# Shaping a minibinder for Lactobacillales MutT

The target is the DNA mismatch repair protein MutT from Lactobacillales: MASKKLRYTNPSAGILILTRKLGGQKQVLLQHRGQTEMLANKWDCISGHVEAQETVRQAMVREVYEELGILIQADDLEFVGLTHLRLDDETTYYNIYLTTDRFVGTPHIMETDKHDDLKWVNLTDLPTMADEIVQNRYEAIQHLGQPPFYSEEGFV

The starting binder has 64 residues: MKRRDRRIWAELKYGGGVIRVYIDDDNTAYVVVDKKVDEKTRERLAKSVAGDLRAYLIDEDELD

Folding the sequences together gives this model.
């Protein structure tokens, strides 16, 4: 009986760069991480793990509703880039960045134990708060409108 | 709004049922909640939709 070698696996997560246009200004939605979270007191993008039997786009539709109470369409999500990220010796991710400017409803914090604030920020104002935004989110936002990126972080 | 003029923009299975969004020719969104969707989900949708001036929350029976 031949032995079966298990393959290395790691989780995939979707990260959504949600935008809108208001008063001629393109804005991105950021959510503030609470005091007890990893990377506490930083501004972040909505994100969530891809679960069994769903695509990353379907995961974003589900997660965006669960966390923000709004409805988006999976086919509207455009690929921004992918980061292979190592957080520590045992934790790595494929982070898949997606973007859309189409949604129904008004975003609001549905679960206050993880995030404590929500803010639309003009893209032109982001550099003034770059140190307050989770760095890989800030960098991904800078790639909007450009060819999709690939990056590796935390390995070397 | 006639049934044959509706196009489903988005669909989410959540809260025990299905939530559908239709967008009409006037760019008005109708968030349609079937009878199986639980009350917590309905309440959360109502808060979200109330802040969106171009959206209305309706029960599935009202979209005939």
């Amino acid at each position: 009986m031949a032995s079966k070698k298990l393959r290395y696996t790691n989780p995939s997560a979707g990260i959504l760069i949600l935008t809108r246009k208001l008063g001629g200004q393109k804005q991105v939605l950021l959510q503030h991480r609470g005091q007890t979270e990893m990377l506490a007191n930083k501004w972040d993008c909505i994100s969530g793990h891809v679960e069994a039997q769903e695509t990353v786009r379907q995961a974003m539709v589900r997660e965006v509703y669960e966390e923000l109470g709004i409805l988006i369409q999976a086919d509207d999500l455009e690929f921004v880039g992918l980061t292979h990220l190592r957080l520590d010796d045992e934790t790595t991710y494929y982070n898949i960045y997606l973007t859309t400017d189409r949604f129904v409803g008004t975003p609001h914090i549905m679960e206050t134990d993880k995030h404590d604030d929500l803010k639309w920020v003009n893209l032109t104002d982001l550099p003034t708060m770059a140190d307050e935004i989770v760095q890989n989110r800030y960098e991904a936002i800078q790639h909007l409108g450009q060819p999709p990126f690939y990056s590796e972080e935390g390995f070397v | 709004m006639k049934r044959r003029d509706r196009r489903i923009w988005a669909e989410l299975k959540y809260g025990g049922g299905v939530i559908r969004v239709y967008i009409d020719d006037d760019n008005t969104a109708y968030v349609v909640v079937d009878k199986k969707v639980d009350e917590k989900t309905r309440e959360r949708l109502a808060k979200s939709v109330a802040g969106d001036l171009r959206a209305y929350l309706i029960d599935e029976d009202e979209l005939d």

The site combines helical target residues, including V61, Y65 and D76, with loops spanning G69 to Q73 and R102 to M110. At the start, the binder's first strand sets W9 between these loops, while its helix runs from target Y65 toward target T106.

Every structure and outcome here comes from prediction, and none from measurement. Each candidate alters the working design, the best binder so far, and is compared with it. Substitution positions always refer to the binder.

## Candidate 1

Q: What follows from Y to L at position 14 and K to H at position 47?

A: Computed binding drops sharply. Strand residue Y14 lay against target Y65 and E66, while helix residue K47 grazed target H108. Losing the ring may matter, but the candidate has no reliable placement to confirm this.

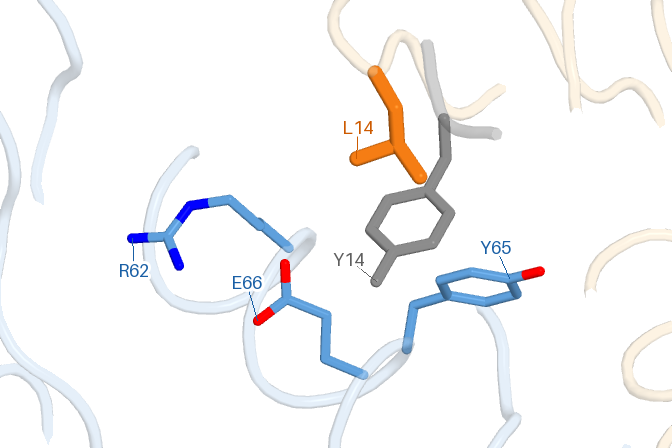
Y to L at position 14, with the old side chain gray, the new one orange, and target R62, Y65 and E66 blue. In every panel, a dashed line is a polar contact in that particular model; only those that persist from model to model count as bonds in the text.

## Candidate 2

Q: What about Y to M at position 14, I to L at position 19 and D to Y at position 52?

A: Binding is far less likely, by the model, and no clear pose emerges. I19 touched target L71, and loop residue D52 hydrogen-bonded to the backbone of target G105. A bulky tyrosine may not reproduce that bond, though Y14's ring is also gone.

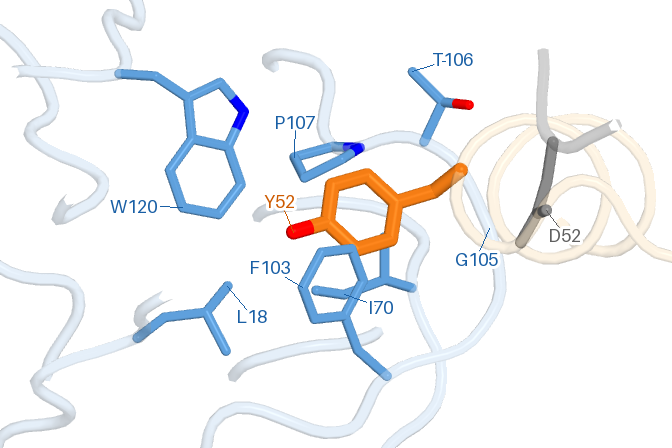
D to Y at position 52, overlaid on the earlier pose near target G105 and T106.

## Candidate 3

Q: How do I to Y at position 23 and V to L at position 33 fare?

A: Computed binding goes up, and both carry forward. On the second strand, I23 brushed target R102, and Y23 also reaches V104. Position 33 makes no lasting contact either way. Binder L12 shifts from target Y65 to L71, and binder R44 settles against Y65, while some other packing is lost. The benefit may be indirect.

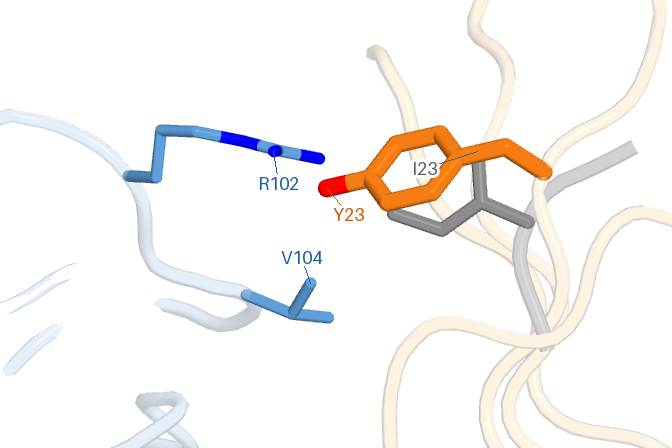
I to Y at position 23, beside target R102 and V104.

## Candidate 4

Q: What happens with A to L at position 10, Y to L at position 14 and K to H at position 47?

A: The model finds binding more likely, making this the working design. A10 only skimmed target Q73, whereas L10 rests against both L71 and Q73. L14 keeps the contact with target Y65, and H47 adds a hydrogen bond to target H108.

The last two substitutions fared badly in candidate 1. Added hydrophobic packing from L10 plausibly explains the difference, but positions 23 and 33 have also changed since then.

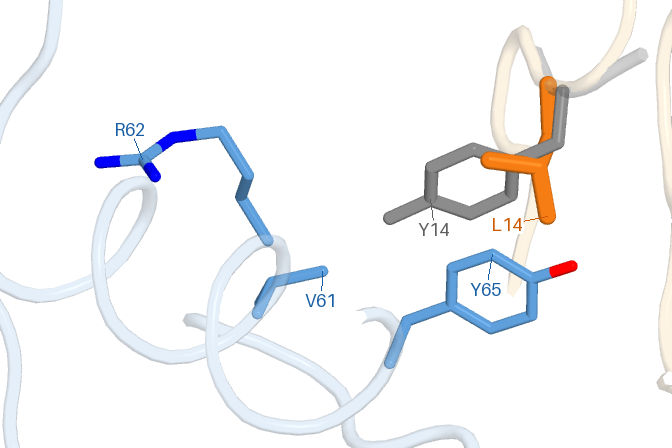
Y to L at position 14, near target V61, R62 and Y65.

## Candidate 5

Q: Where do Y to F at position 23 and G to L at position 51 lead?

A: Computed binding falls steeply. F23 sits more snugly against target R102 and V104, but L51 loses the backbone hydrogen bond that glycine made to target T106. The bond from H47 to target H108 also disappears. Leucine may unsettle this polar end of the helix.

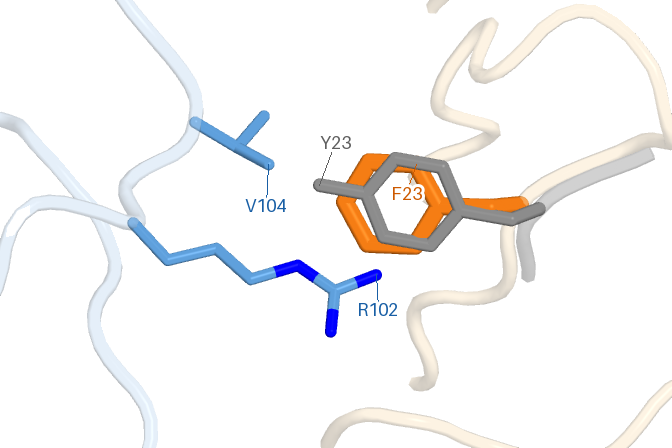
Y to F at position 23, beside target R102 and V104.

## Candidate 6

Q: What comes of R to M at position 44 and S to Q at position 48?

A: The candidate is much less likely to bind, by the model, which cannot place it with confidence. Both helix residues bonded to target backbone: R44 at Y65 and E66, S48 at G69 and T106. Methionine lacks arginine's donors, and glutamine may be too long for serine's niche.

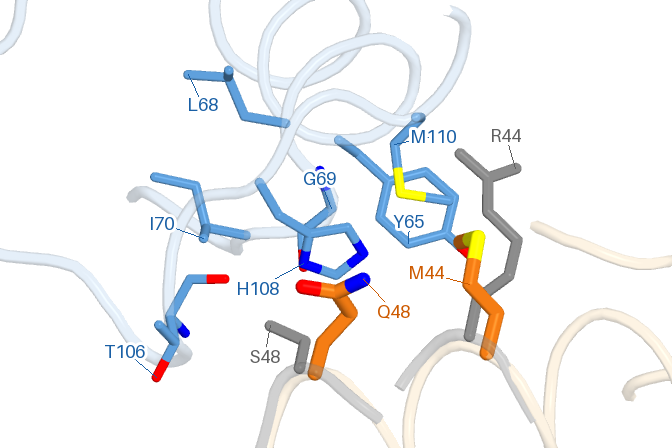
S to Q at position 48 and R to M at position 44, near target Y65, G69 and T106.

## Candidate 7

Q: How about D to G at position 5, L to A at position 10 and L to Y at position 12?

A: Computed binding goes down. Y12 keeps target V61, adds L71 and bonds to the backbone of I72. However, A10 no longer reaches target L71, and W9 loses target F103. Position 5 has no stable contact. The lost packing may outweigh the new bond.

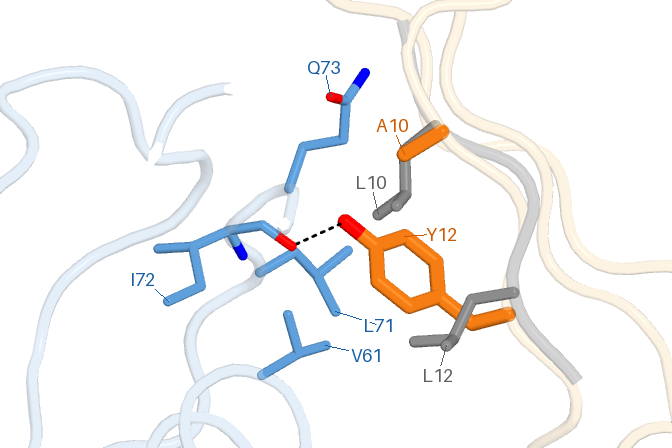
L to Y at position 12 and L to A at position 10, with target V61, L71, I72 and Q73.

## Candidate 8

Q: What do L to F at position 10, I to F at position 19 and H to L at position 47 do?

A: They lower computed binding greatly, leaving the pose uncertain. L10 and I19 both bordered target L71, where a pair of rings may be crowded. Leucine also cannot make H47's hydrogen bond to target H108.

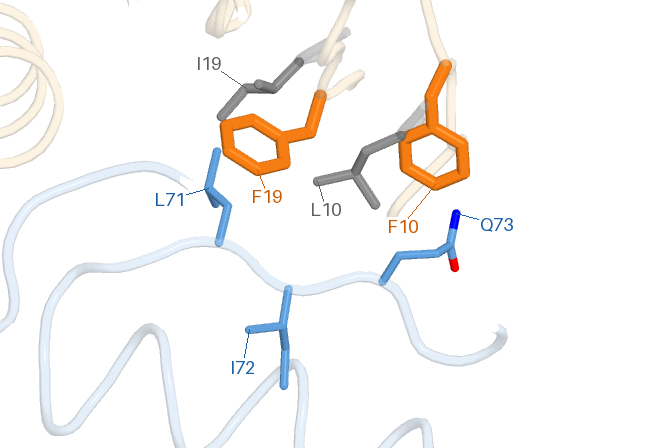
L to F at position 10 and I to F at position 19, overlaid on the earlier pose near target L71, I72 and Q73.

## Candidate 9

Q: What is the effect of R to D at position 44 and S to N at position 48?

A: Binding becomes far less likely, by the model. D44 loses arginine's bonds and scarcely reaches target Y65 and M110. N48 still bonds to target G69, but keeps only the backbone-to-backbone link with T106. Even a modestly larger polar residue seems a poor substitute for serine, though D44 may share the blame.

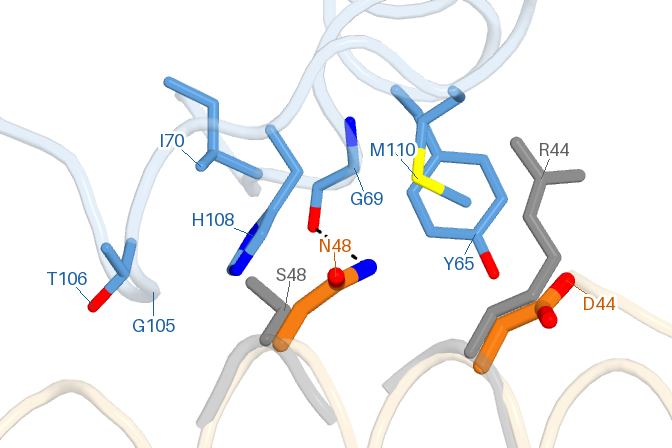
S to N at position 48 and R to D at position 44, near target Y65, G69, T106 and M110.

## Candidate 10

Q: What results from W to F at position 9, R to Y at position 44 and D to Y at position 52?

A: Computed binding plunges, with no dependable pose. W9 spanned target L71 to Q73 and R102 to V104, and hydrogen-bonded to D76. Phenylalanine is smaller and lacks the ring NH. The bonds from R44 and D52 to target backbone are also at risk.

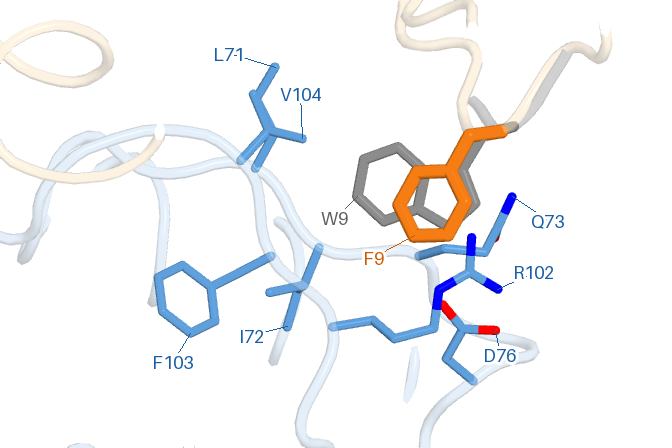
W to F at position 9, overlaid on the earlier pose among target Q73, D76, R102 and F103.

## Candidate 11

Q: And L to V at position 10 with D to Y at position 52?

A: The model rates binding much less likely and finds no settled placement. Valine may fall short of target L71, which L10 reached. Tyrosine at position 52 again accompanies a large loss, suggesting that aspartate's fit against target G105 matters.

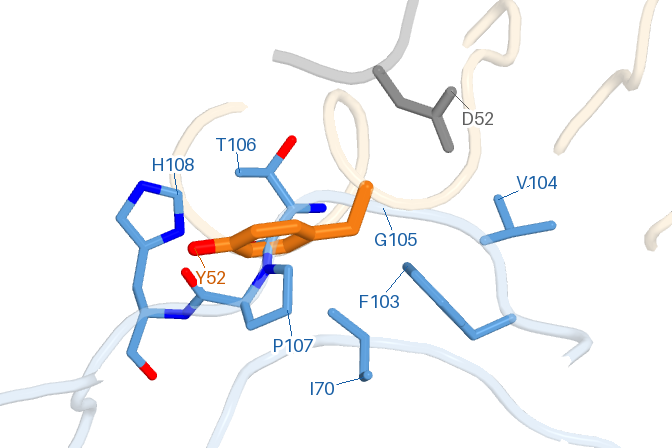
D to Y at position 52, overlaid on the earlier pose beside target V104, G105 and T106.

## Candidate 12

Q: How do L to W at position 10, I to Y at position 19 and S to H at position 48 play out?

A: Computed binding goes far down, and the new contacts are unclear. Larger rings replace the side chains facing target L71, and histidine replaces a serine tucked against target G69 and T106. Either spot may lack room.

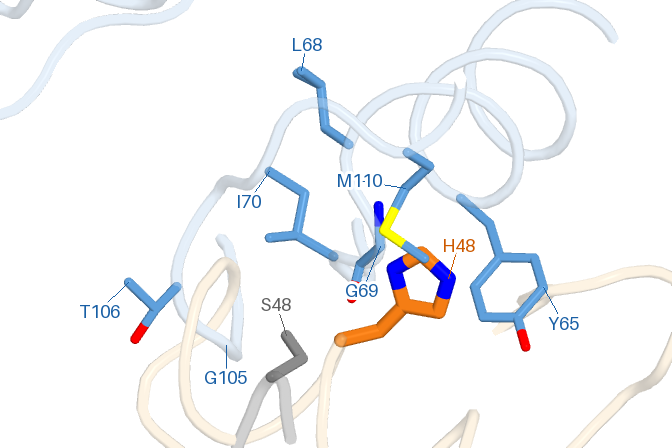
S to H at position 48, overlaid on the earlier pose near target G69 and T106.

## Candidate 13

Q: What follows from W to L at position 9 and S to Y at position 48?

A: There is a large fall in computed binding, with no trustworthy pose. Leucine offers neither tryptophan's broad face nor its bond to target D76. Tyrosine retains a hydroxyl, but probably holds it too far out to replace serine's bonds.

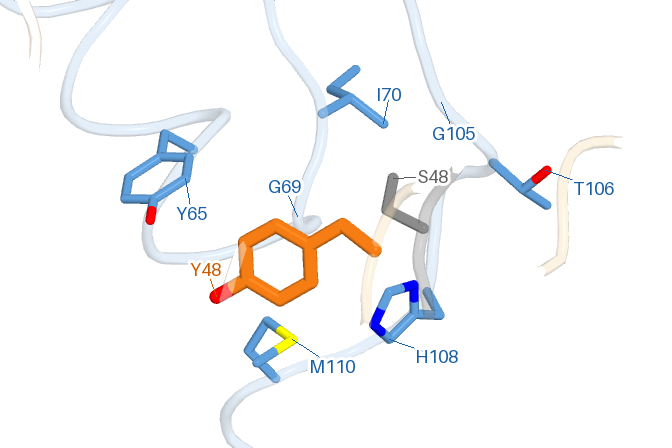
S to Y at position 48, near target G69, T106 and H108.

## Candidate 14

Q: What about R to T at position 44, L to P at position 53 and D to T at position 64?

A: Computed binding rises, and all three join the working design. T44 still lies against target Y65 and M110 without arginine's hydrogen bonds, so those appear dispensable. Loop positions 53 and 64 have no persistent target contact before or after. Proline might stiffen its loop, but the contacts do not explain the gain.

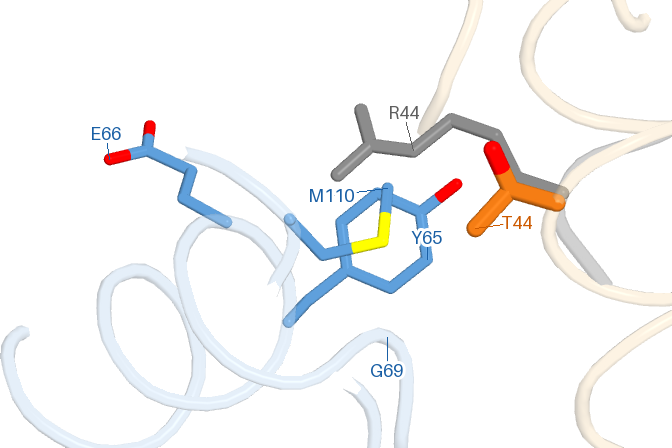
R to T at position 44, beside target Y65, E66 and M110.

## Candidate 15

Q: What happens with V to M at position 21, A to I at position 29 and T to Y at position 41?

A: Binding is far less likely, by the model, and the pose is unresolved. On the strands, A29 sat against target V104, with V21 lightly touching it too. Helix residue T41 grazed target Y65. Each replacement is larger, so crowding is plausible.

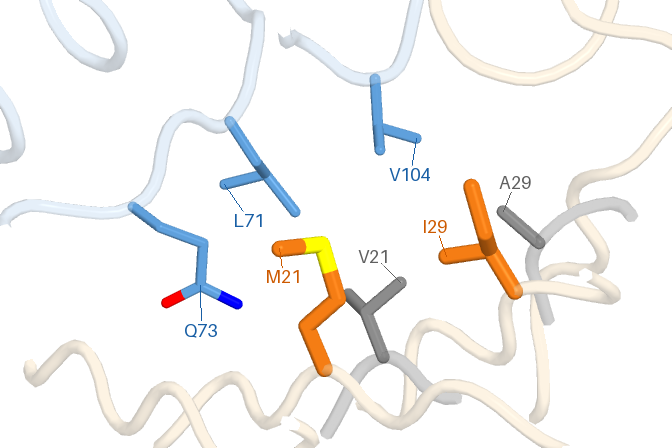
V to M at position 21 and A to I at position 29, near target L71, Q73 and V104.

## Candidate 16

Q: Where do L to Y at position 10, T to L at position 41 and S to Y at position 48 lead?

A: Computed binding drops heavily, without a firm placement. Bulk is added beside target L71 and Y65, but the recurring suspect is the loss of S48 and its close bonds to target G69 and T106.

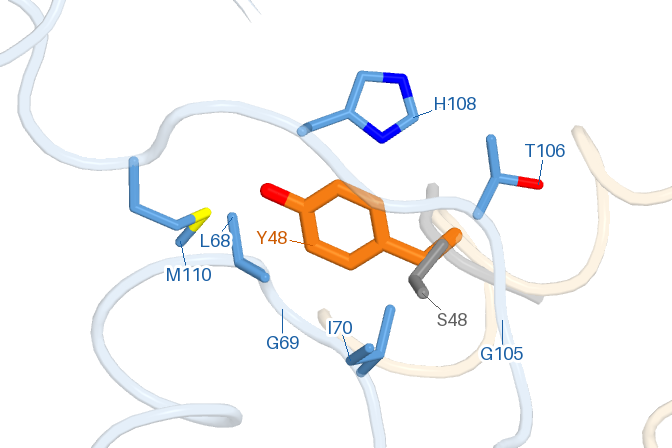
S to Y at position 48, among target G69, I70 and T106.

## Candidate 17

Q: How do L to A at position 10 and H to Y at position 47 fare?

A: This candidate is less likely to bind, by the model. Y47 leans on target H108 as histidine did. A10 loses target L71, and binder L12 moves onto it, leaving target V61. Together with candidate 7, this points to the value of leucine's reach at position 10.

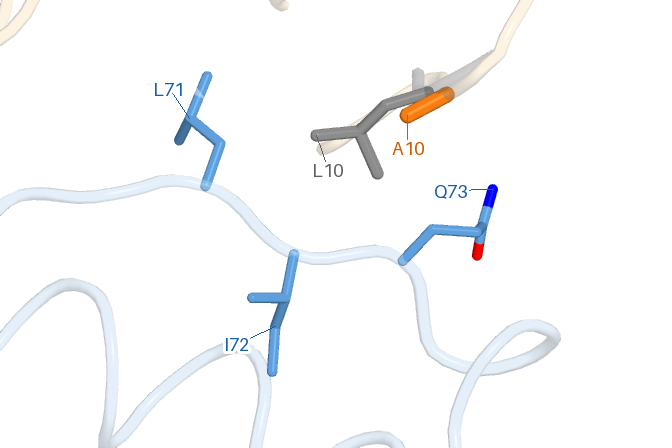
L to A at position 10, beside target L71, I72 and Q73.

## Candidate 18

Q: What comes of G to E at position 51 and Y to K at position 56?

A: Computed binding holds about level, and neither is kept. E51 preserves the backbone bond to target T106, packs against it and bonds to target H108, while S48 loses a backbone bond to T106. Position 56 stays off the interface. The changes may cancel, and position 51 appears able to accept a polar side chain.

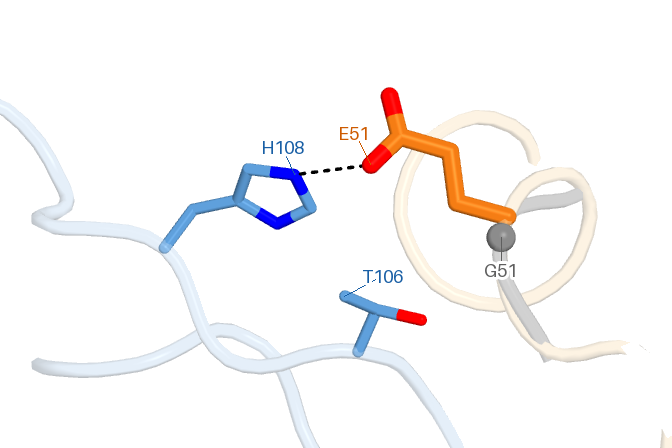
G to E at position 51, beside target T106 and H108.

## Candidate 19

Q: What do L to M at position 10, I to Y at position 19 and A to T at position 29 do?

A: Computed binding declines steeply, and no convincing pose appears. Flexible methionine and bulky tyrosine may fit around target L71 less well than L10 and I19 did. Threonine adds size and polarity where alanine met the hydrophobic target V104.

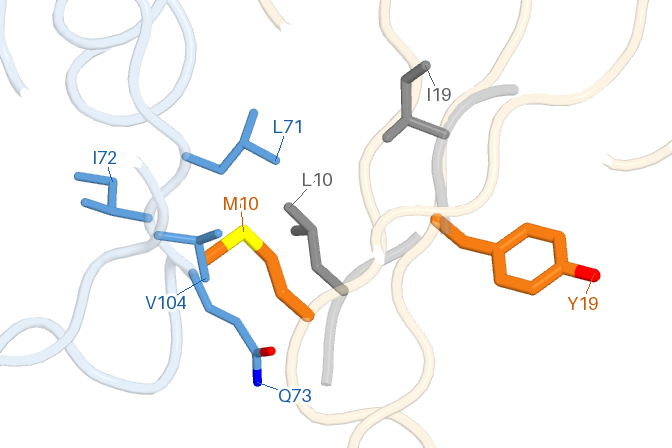
L to M at position 10 and I to Y at position 19, near target L71, Q73 and V104.

## The resulting design

Candidate 14 is the best overall: MKRRDRRIWLELKLGGGVIRVYYDDDNTAYVVLDKKVDEKTRETLAHSVAGDPRAYLIDEDELT

It carries L10, L14, Y23, L33, T44, H47, P53 and T64, gathered from candidates 3, 4 and 14. Its computed binding is far above that of the start, and its interface is predicted with confidence.

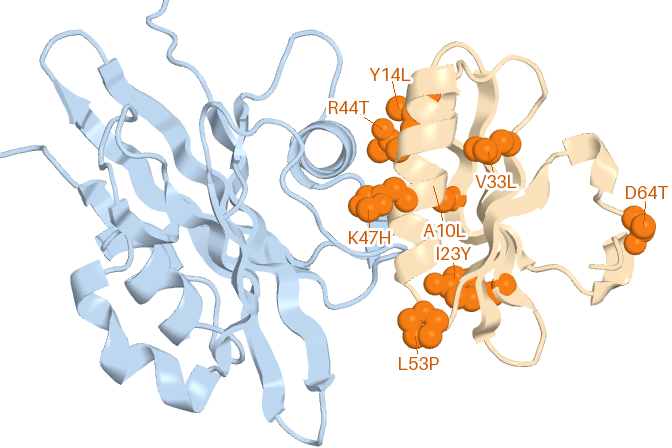
The final complex, with the target pale blue, the binder pale orange and side chains that differ from the start as orange spheres.

## What this target wants

Because substitutions come in groups, preferences at single positions are inferences. On the binder's first strand, the predictions favor W9, bridging the target's loops and bonding to its D76, followed by medium-sized hydrophobic residues: L10 on target L71 and Q73, L12 on target V61, and L14 on target Y65. A small A29 suits target V104.

Along the helix and the following loop, they favor short polar side chains that bond to target backbone: S48 to G69 and T106, and D52 to G105. Binder T44 and L45 cover target Y65, and H47 meets target H108. Glycine or glutamate at position 51 preserves the backbone link to target T106.

The predictions argue against enlarging S48, shrinking W9 or L10, and placing leucine at position 51 or tyrosine at position 52. Aromatic rings at positions 10 and 19, and larger residues at positions 29 and 41, also consistently accompany lower computed binding.